Researcher: The target is a chalcone isomerase family protein from an unclassified Flavobacterium, paired with a 71-residue minibinder.

Target: MQFATISAQKTFTVESVVLPRTIQFKNTTLSLNGAGGKSKIWLGSCVQSLYLSQLTQDPEYIIDGDIEMAIRIDITSTISPSTKLTKLIYDHFKKSAGNNLELLRSRLEELDNILSGEMRQKDVFKFIYSPIDPTIFVYKNDVLIGEIQGTHFKKAFFGIWLSDEAADKKLKNQLLGK

Starting binder: DEDLEQEAHFLQMMAMMENDGKDASELSKEERDRIVERLDAIMEELGGDYTFYFESDGDDDEEYINFRKRR

Modelled complex:
Amino acid sequence: MQFATISAQKTFTVESVVLPRTIQFKNTTLSLNGAGGKSKIWLGSCVQSLYLSQLTQDPEYIIDGDIEMAIRIDITSTISPSTKLTKLIYDHFKKSAGNNLELLRSRLEELDNILSGEMRQKDVFKFIYSPIDPTIFVYKNDVLIGEIQGTHFKKAFFGIWLSDEAADKKLKNQLLGK
Amino acid sequence: DEDLEQEAHFLQMMAMMENDGKDASELSKEERDRIVERLDAIMEELGGDYTFYFESDGDDDEEYINFRKRR
């Protein structure tokens, strides 16, 4: 029986990216909820993973809840795709925000400034939401590069991957452990 | 038990990650049946009251794995 080996597993491999089972944020442990790599929309340029303090398949609970959570993005392209990845994030944020876009425009500009730097293969970005603050902390390779405050921004940002308007239904299911 | 629900989620997530890059829609019926059989066996050894299954979201091309509590 391989049960004991499965239970002890501390890392997982998706598309040649090694993902940790957990990440630490302050005093909170976030556990891997799901991950996906190949995608029609993201064109295999990255591996994306969702980490939660408690695993769930309920996207509305994740988007609307006061929970610690993170999206991790591992850049896998040998061609620096920063313009394409950034554009996809912003285009899908606009769709996720919908009628709230004007209220969130300054926050989106903050995100654009935070992500204006060069993105290279093997860069790891983490977008970690702390509900107490309420703030998304943005890390590049474990260095804090910015933060964006607000519960409405949090919902629109993570809605990119998890809302009913998510452009990539297969990735959404993969992030939910399906 | 909440711990067993977390384990069910973890087990199905891991099983889908280790399918040579195939998603659920790319698996044959035979491959899907073997995954469910294995996960059900592991859950039973854990003493859990969950079972695994594949379902579609209403599109013929979209399959995904899920679990539910036995009655």

How does it sit?

Modeller: All the structures and binding outcomes here are computed, not measured. The binder's first helix lays F10, M13, M14 and M17 against a largely hydrophobic target patch around F12 and L32. Its second helix covers target F3, its loops pair with target K169 and K170, and its second strand meets target Q57 and K178.

Researcher: What does Q12H do, in the first helix?

Modeller: The variant is predicted to bind more weakly. Histidine keeps glutamine's hydrogen bond to the target G177 backbone and adds one to target Q57, but binder M17 loses target G34 and A35. The rigid ring may unsettle nearby packing.

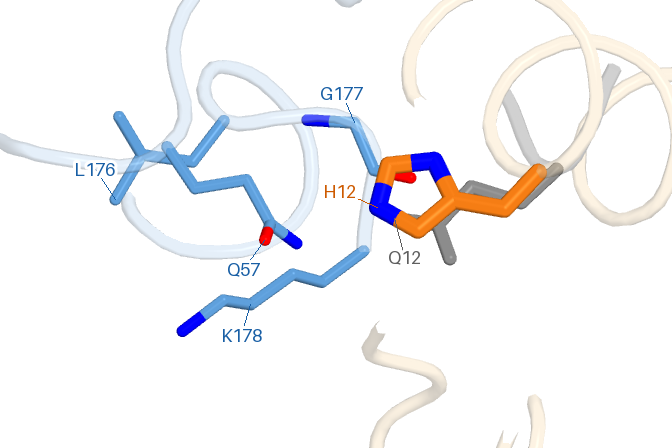
Q12H near target Q57, G177 and K178, with the old side chain gray, the new one orange and target residues blue. Each close-up shows one of several predicted models, with close polar atoms joined by dashes; the text counts only contacts that most of the models share.

Researcher: And Q12S, with D23S in the following loop?

Modeller: Predicted binding is about unchanged, so we keep the starting design. The short serines give up the hydrogen bond to target G177 and the salt bridge to target K170. A new bond from the binder's G21 backbone to K170 may compensate.

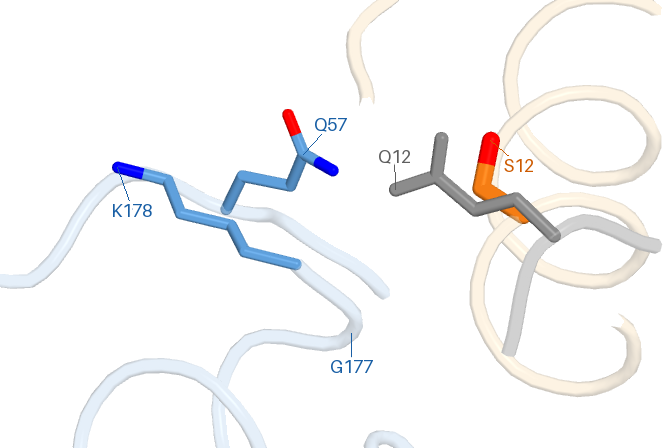
Q12S beside target Q57, G177 and K178.

Researcher: What about F10Q in the first helix and Y64M in the second strand?

Modeller: By the model, this pair is less likely to bind. Binder F10 rested on target F12 and R21; glutamine hydrogen-bonds to R21 but leaves F12. Methionine still touches target K178. Lost aromatic packing is a plausible cost, though either swap could be responsible.

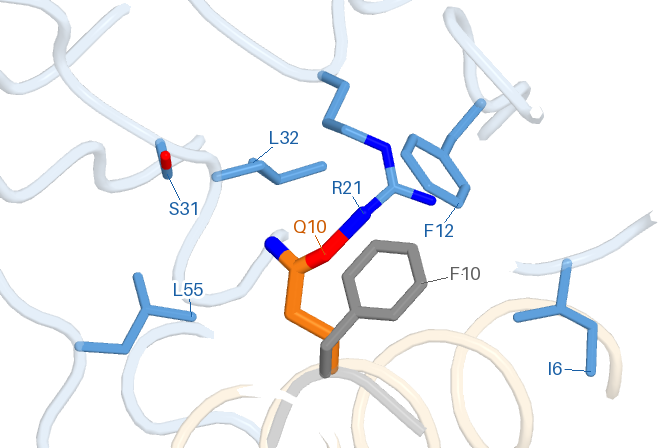
F10Q among target F12, R21 and L55.

Researcher: How does M14S fare, in the first helix?

Modeller: It is predicted to bind more tightly and becomes the working design. Methionine touched target I6 and F12, while serine touches only F12. Binder H9 and Q12 lose hydrogen bonds, but binder E7 and E26 gain salt bridges to target R21 and K170, and the G21 backbone bonds to K170. A smaller side chain may let the binder settle differently.

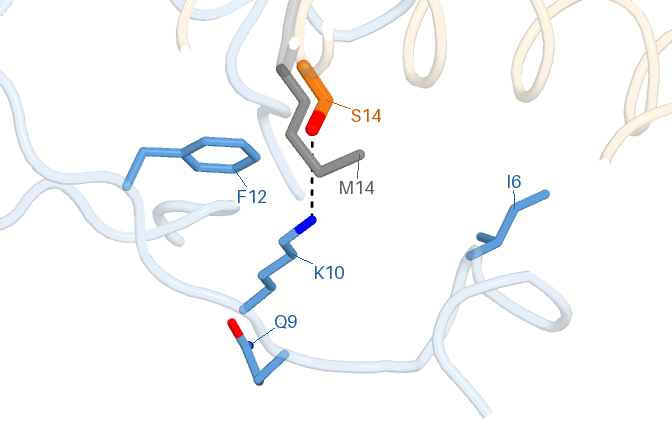
M14S facing target I6, Q9 and F12.

Researcher: What happens with A24Q, in the loop?

Modeller: Predicted binding is much worse. Alanine only grazed target K178, and glutamine finds no stable partner. Binder G21 and E26 both let go of target K170, suggesting that the larger residue disturbs how the loop sits.

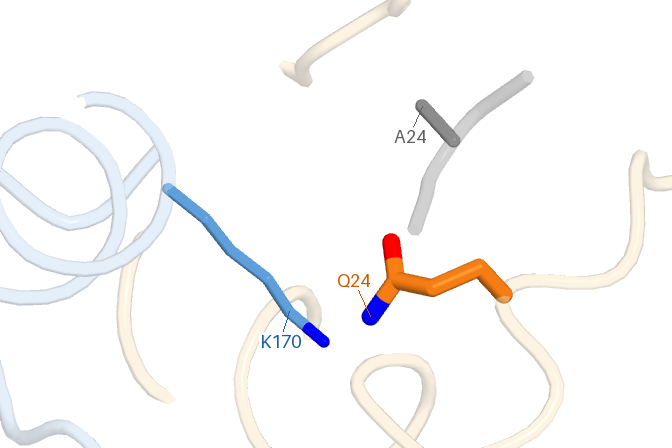
A24Q near target K170, with the old binder overlaid on the new pose.

Researcher: And Q6R, early in the first helix?

Modeller: That variant is predicted to bind worse. Glutamine lay against target Q54 and L55 and hydrogen-bonded to the L55 backbone. Arginine keeps only the L55 packing, perhaps being too long to make that bond.

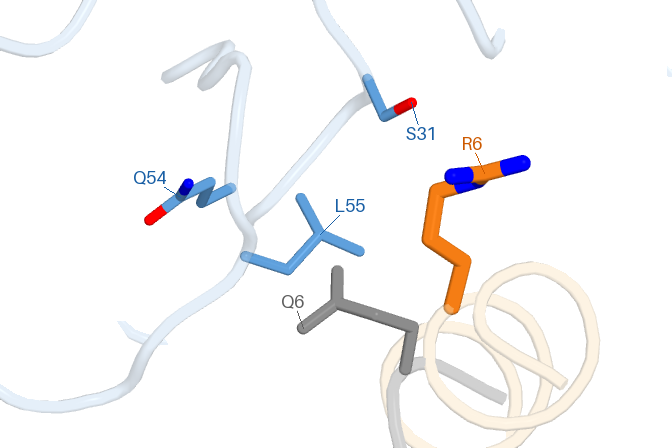
Q6R beside target Q54 and L55.

Researcher: What does G21A do to the loop?

Modeller: The model makes it far less likely to bind. Glycine's backbone bond to target K170 disappears, along with binder E26's salt bridge there. Glycine can adopt backbone angles that strain other residues, and this loop may need them.

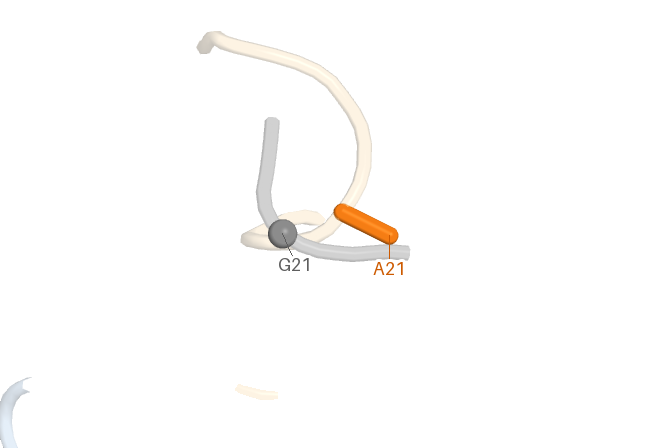
G21A, with the old binder overlaid on the new pose and no target residue near enough to draw.

Researcher: How about E7N and L11V, both in the first helix?

Modeller: Together they are predicted to bind better, and both join M14S in the working design. Binder E7 had a salt bridge to target R21, and L11 had no lasting contact. Both replacements pack against target F3, and binder H9 regains its hydrogen bonds to target N33. Covering the F3 ring may outweigh the salt bridges lost at target R21 and K170, but neither swap can be credited alone.

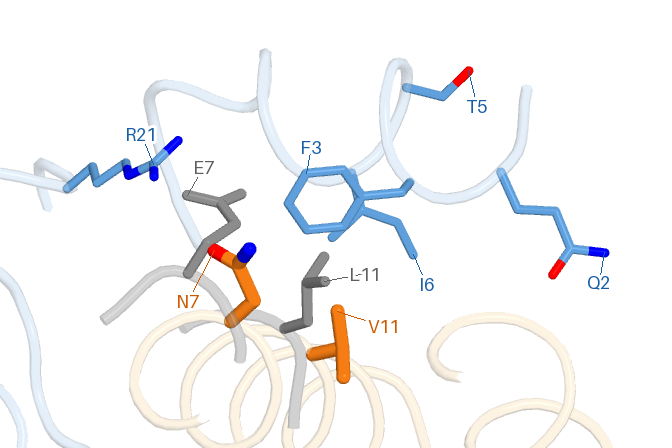
E7N and L11V with target F3, I6 and R21.

Researcher: What of M17S in the first helix, with L46R in the second?

Modeller: Much weaker binding is predicted. Binder M17 spanned target F12, V14, L32, G34 and A35, whereas serine reaches only F12. Arginine retains leucine's contact with target F3 and bonds to target S7, but binder N7 and V11 leave F3. Emptying the hydrophobic patch probably hurts, though the arginine may contribute.

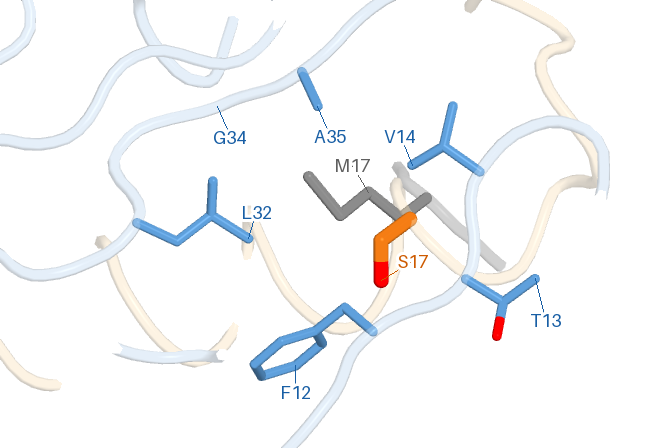
M17S against target F12, V14, L32, G34 and A35.

Researcher: And Q6L with M13Y, along the first helix?

Modeller: This variant is far less likely to bind, by the model, which cannot place it reliably. Leucine cannot make Q6's side-chain bond to the target L55 backbone. Tyrosine may be too bulky where M13 fitted against target F12, L32, N33, G34 and G177. Without a trustworthy pose, both explanations are tentative.

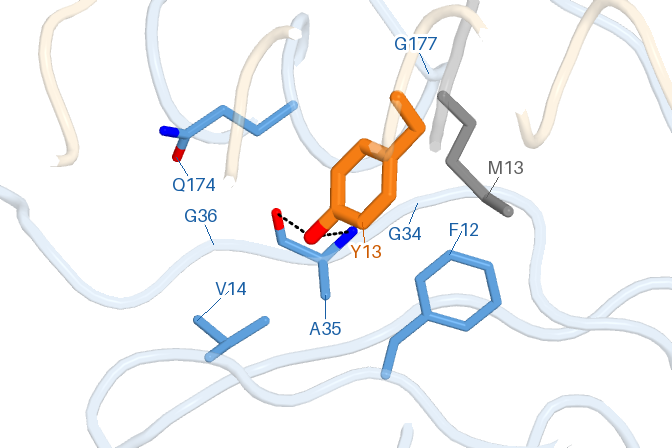
M13Y near target F12, G34 and G177.

Researcher: What does F67I do, in the second strand?

Modeller: It is predicted to bind more weakly. Both residues touch target Q57, but with isoleucine, binder Q12 loses its bond to Q57 and binder M17 loses target G34 and A35. The flat ring may support the surrounding fit better than a branched chain.

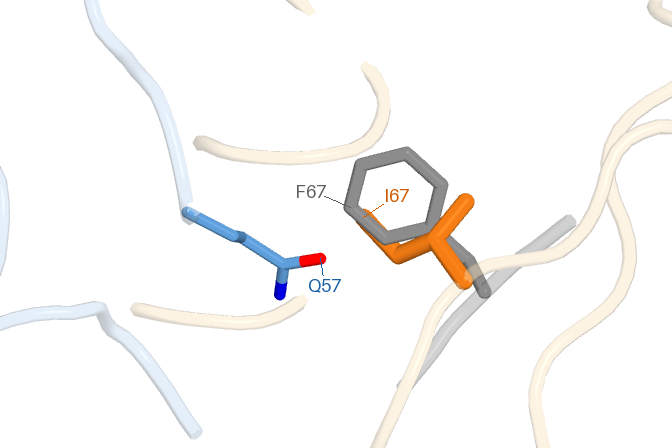
F67I beside target Q57.

Researcher: How do R38K in the second helix and Y64K in the second strand fare?

Modeller: The pair is predicted to bind far worse. Binder position 38 only brushes the target either way. Tyrosine lay against target N173 and K178, and lysine instead puts a positive charge beside K178. Repulsion is a likely contributor, and binder N7 and V11 also lose target F3.

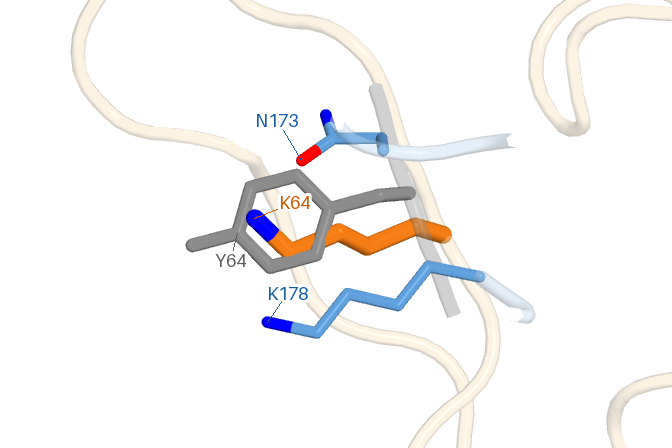
Y64K near target N173 and K178.

Researcher: What about E45G, in the second helix?

Modeller: The prediction hardly moves, and the working design stays. Glutamate merely skimmed target M1, Q2 and F3, so losing those contacts seems to cost little.

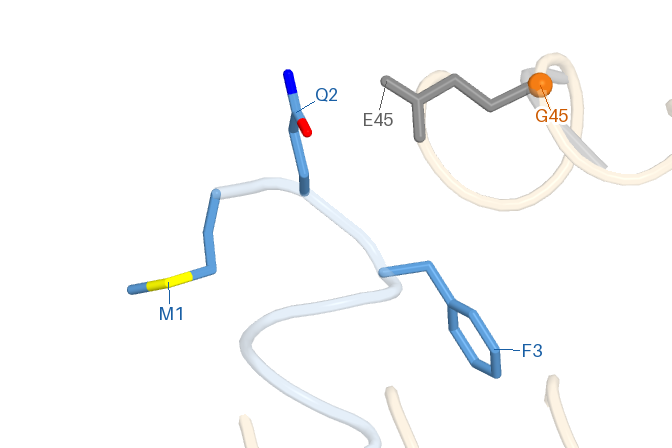
E45G near target M1, Q2 and F3.

Researcher: And Q6R combined with S14R, in the first helix?

Modeller: This one is predicted to bind much more weakly. R6 again lacks the bond to target L55. Where serine made only faint contact, R14 bonds to target Q9 and the I6 backbone, yet binder V11 loses target F3 and M13 loses target F12. Since Q6R alone was a milder predicted setback, on an earlier working design, bulk at binder position 14 may add to the damage.

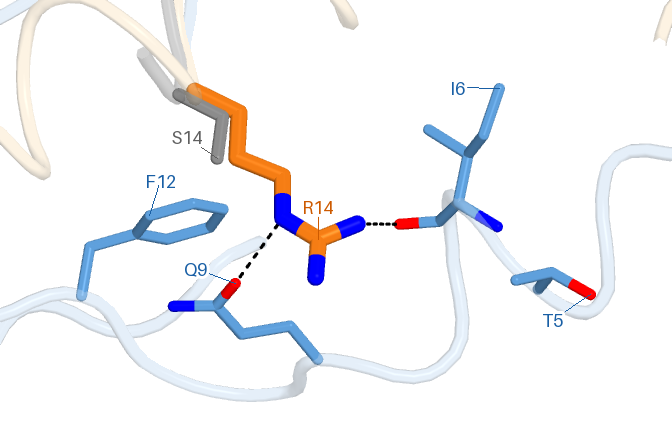
S14R among target I6, Q9 and F12.

Researcher: What happens with I65M, in the second strand?

Modeller: It is about as likely to bind, by the model, and is not kept. Isoleucine's packing on target K178 gives way to a hydrogen bond between their backbones, apparently an even trade.

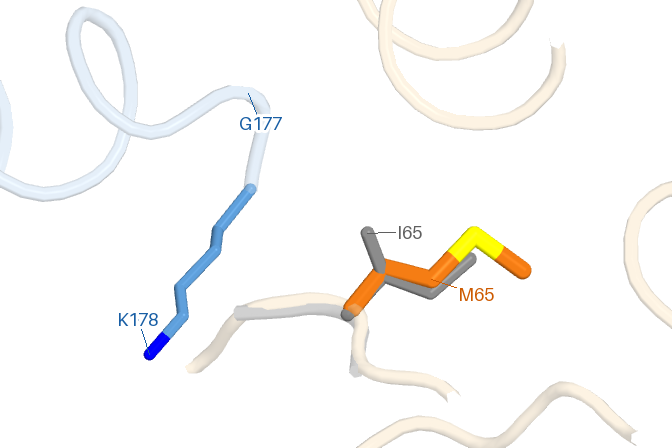
I65M beside target G177 and K178.

Researcher: How about Q12L in the first helix and E45Q in the second?

Modeller: Predicted binding is far weaker. Leucine cannot make Q12's hydrogen bonds to target Q57 and G177. Q45 turns faint contacts into bonds with target Q2 and the F3 backbone, while binder I42 loses Q2 and I65 loses target K178. The earlier serine variant tolerated losing the G177 bond, so missing bonds may not fully explain this.

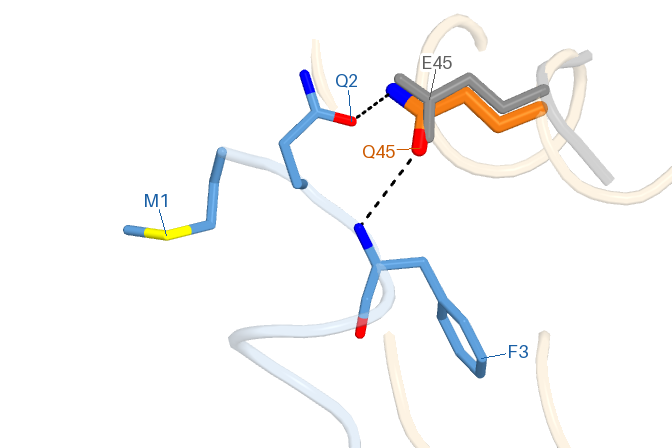
E45Q near target M1, Q2 and F3.

Researcher: Which design is best overall?

Modeller: The one carrying E7N, L11V and M14S. It is predicted to bind far better than the start, with a confidently modelled interface.

Final binder: DEDLEQNAHFVQMSAMMENDGKDASELSKEERDRIVERLDAIMEELGGDYTFYFESDGDDDEEYINFRKRR

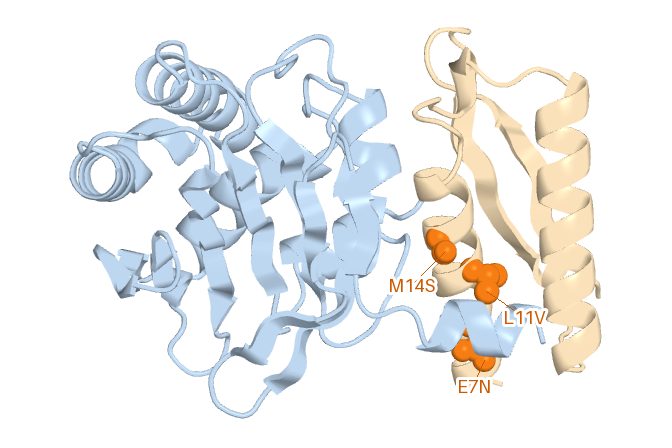
The final complex, with the target pale blue, the binder pale orange and side chains that differ from the start as orange spheres.

Researcher: So what does this target want from a binder?

Modeller: The predictions favor hydrophobic side chains at binder positions 10, 13 and 17, over the patch around target F12 and L32, with a small residue at 14. They favor covering target F3 with binder N7, V11, I42 and L46. At the edges, they prefer binder Q6 and Q12 bonding to the backbones of target L55 and G177, and aromatic rings at binder 64 and 67 against target K178 and Q57. Support for positions changed only in pairs is less certain.

They argue against enlarging binder G21 or A24, placing arginine at binder position 6 and, more tentatively, putting positive charge beside target K178. Extra hydrogen bonds did not rescue predicted binding when nearby packing was lost.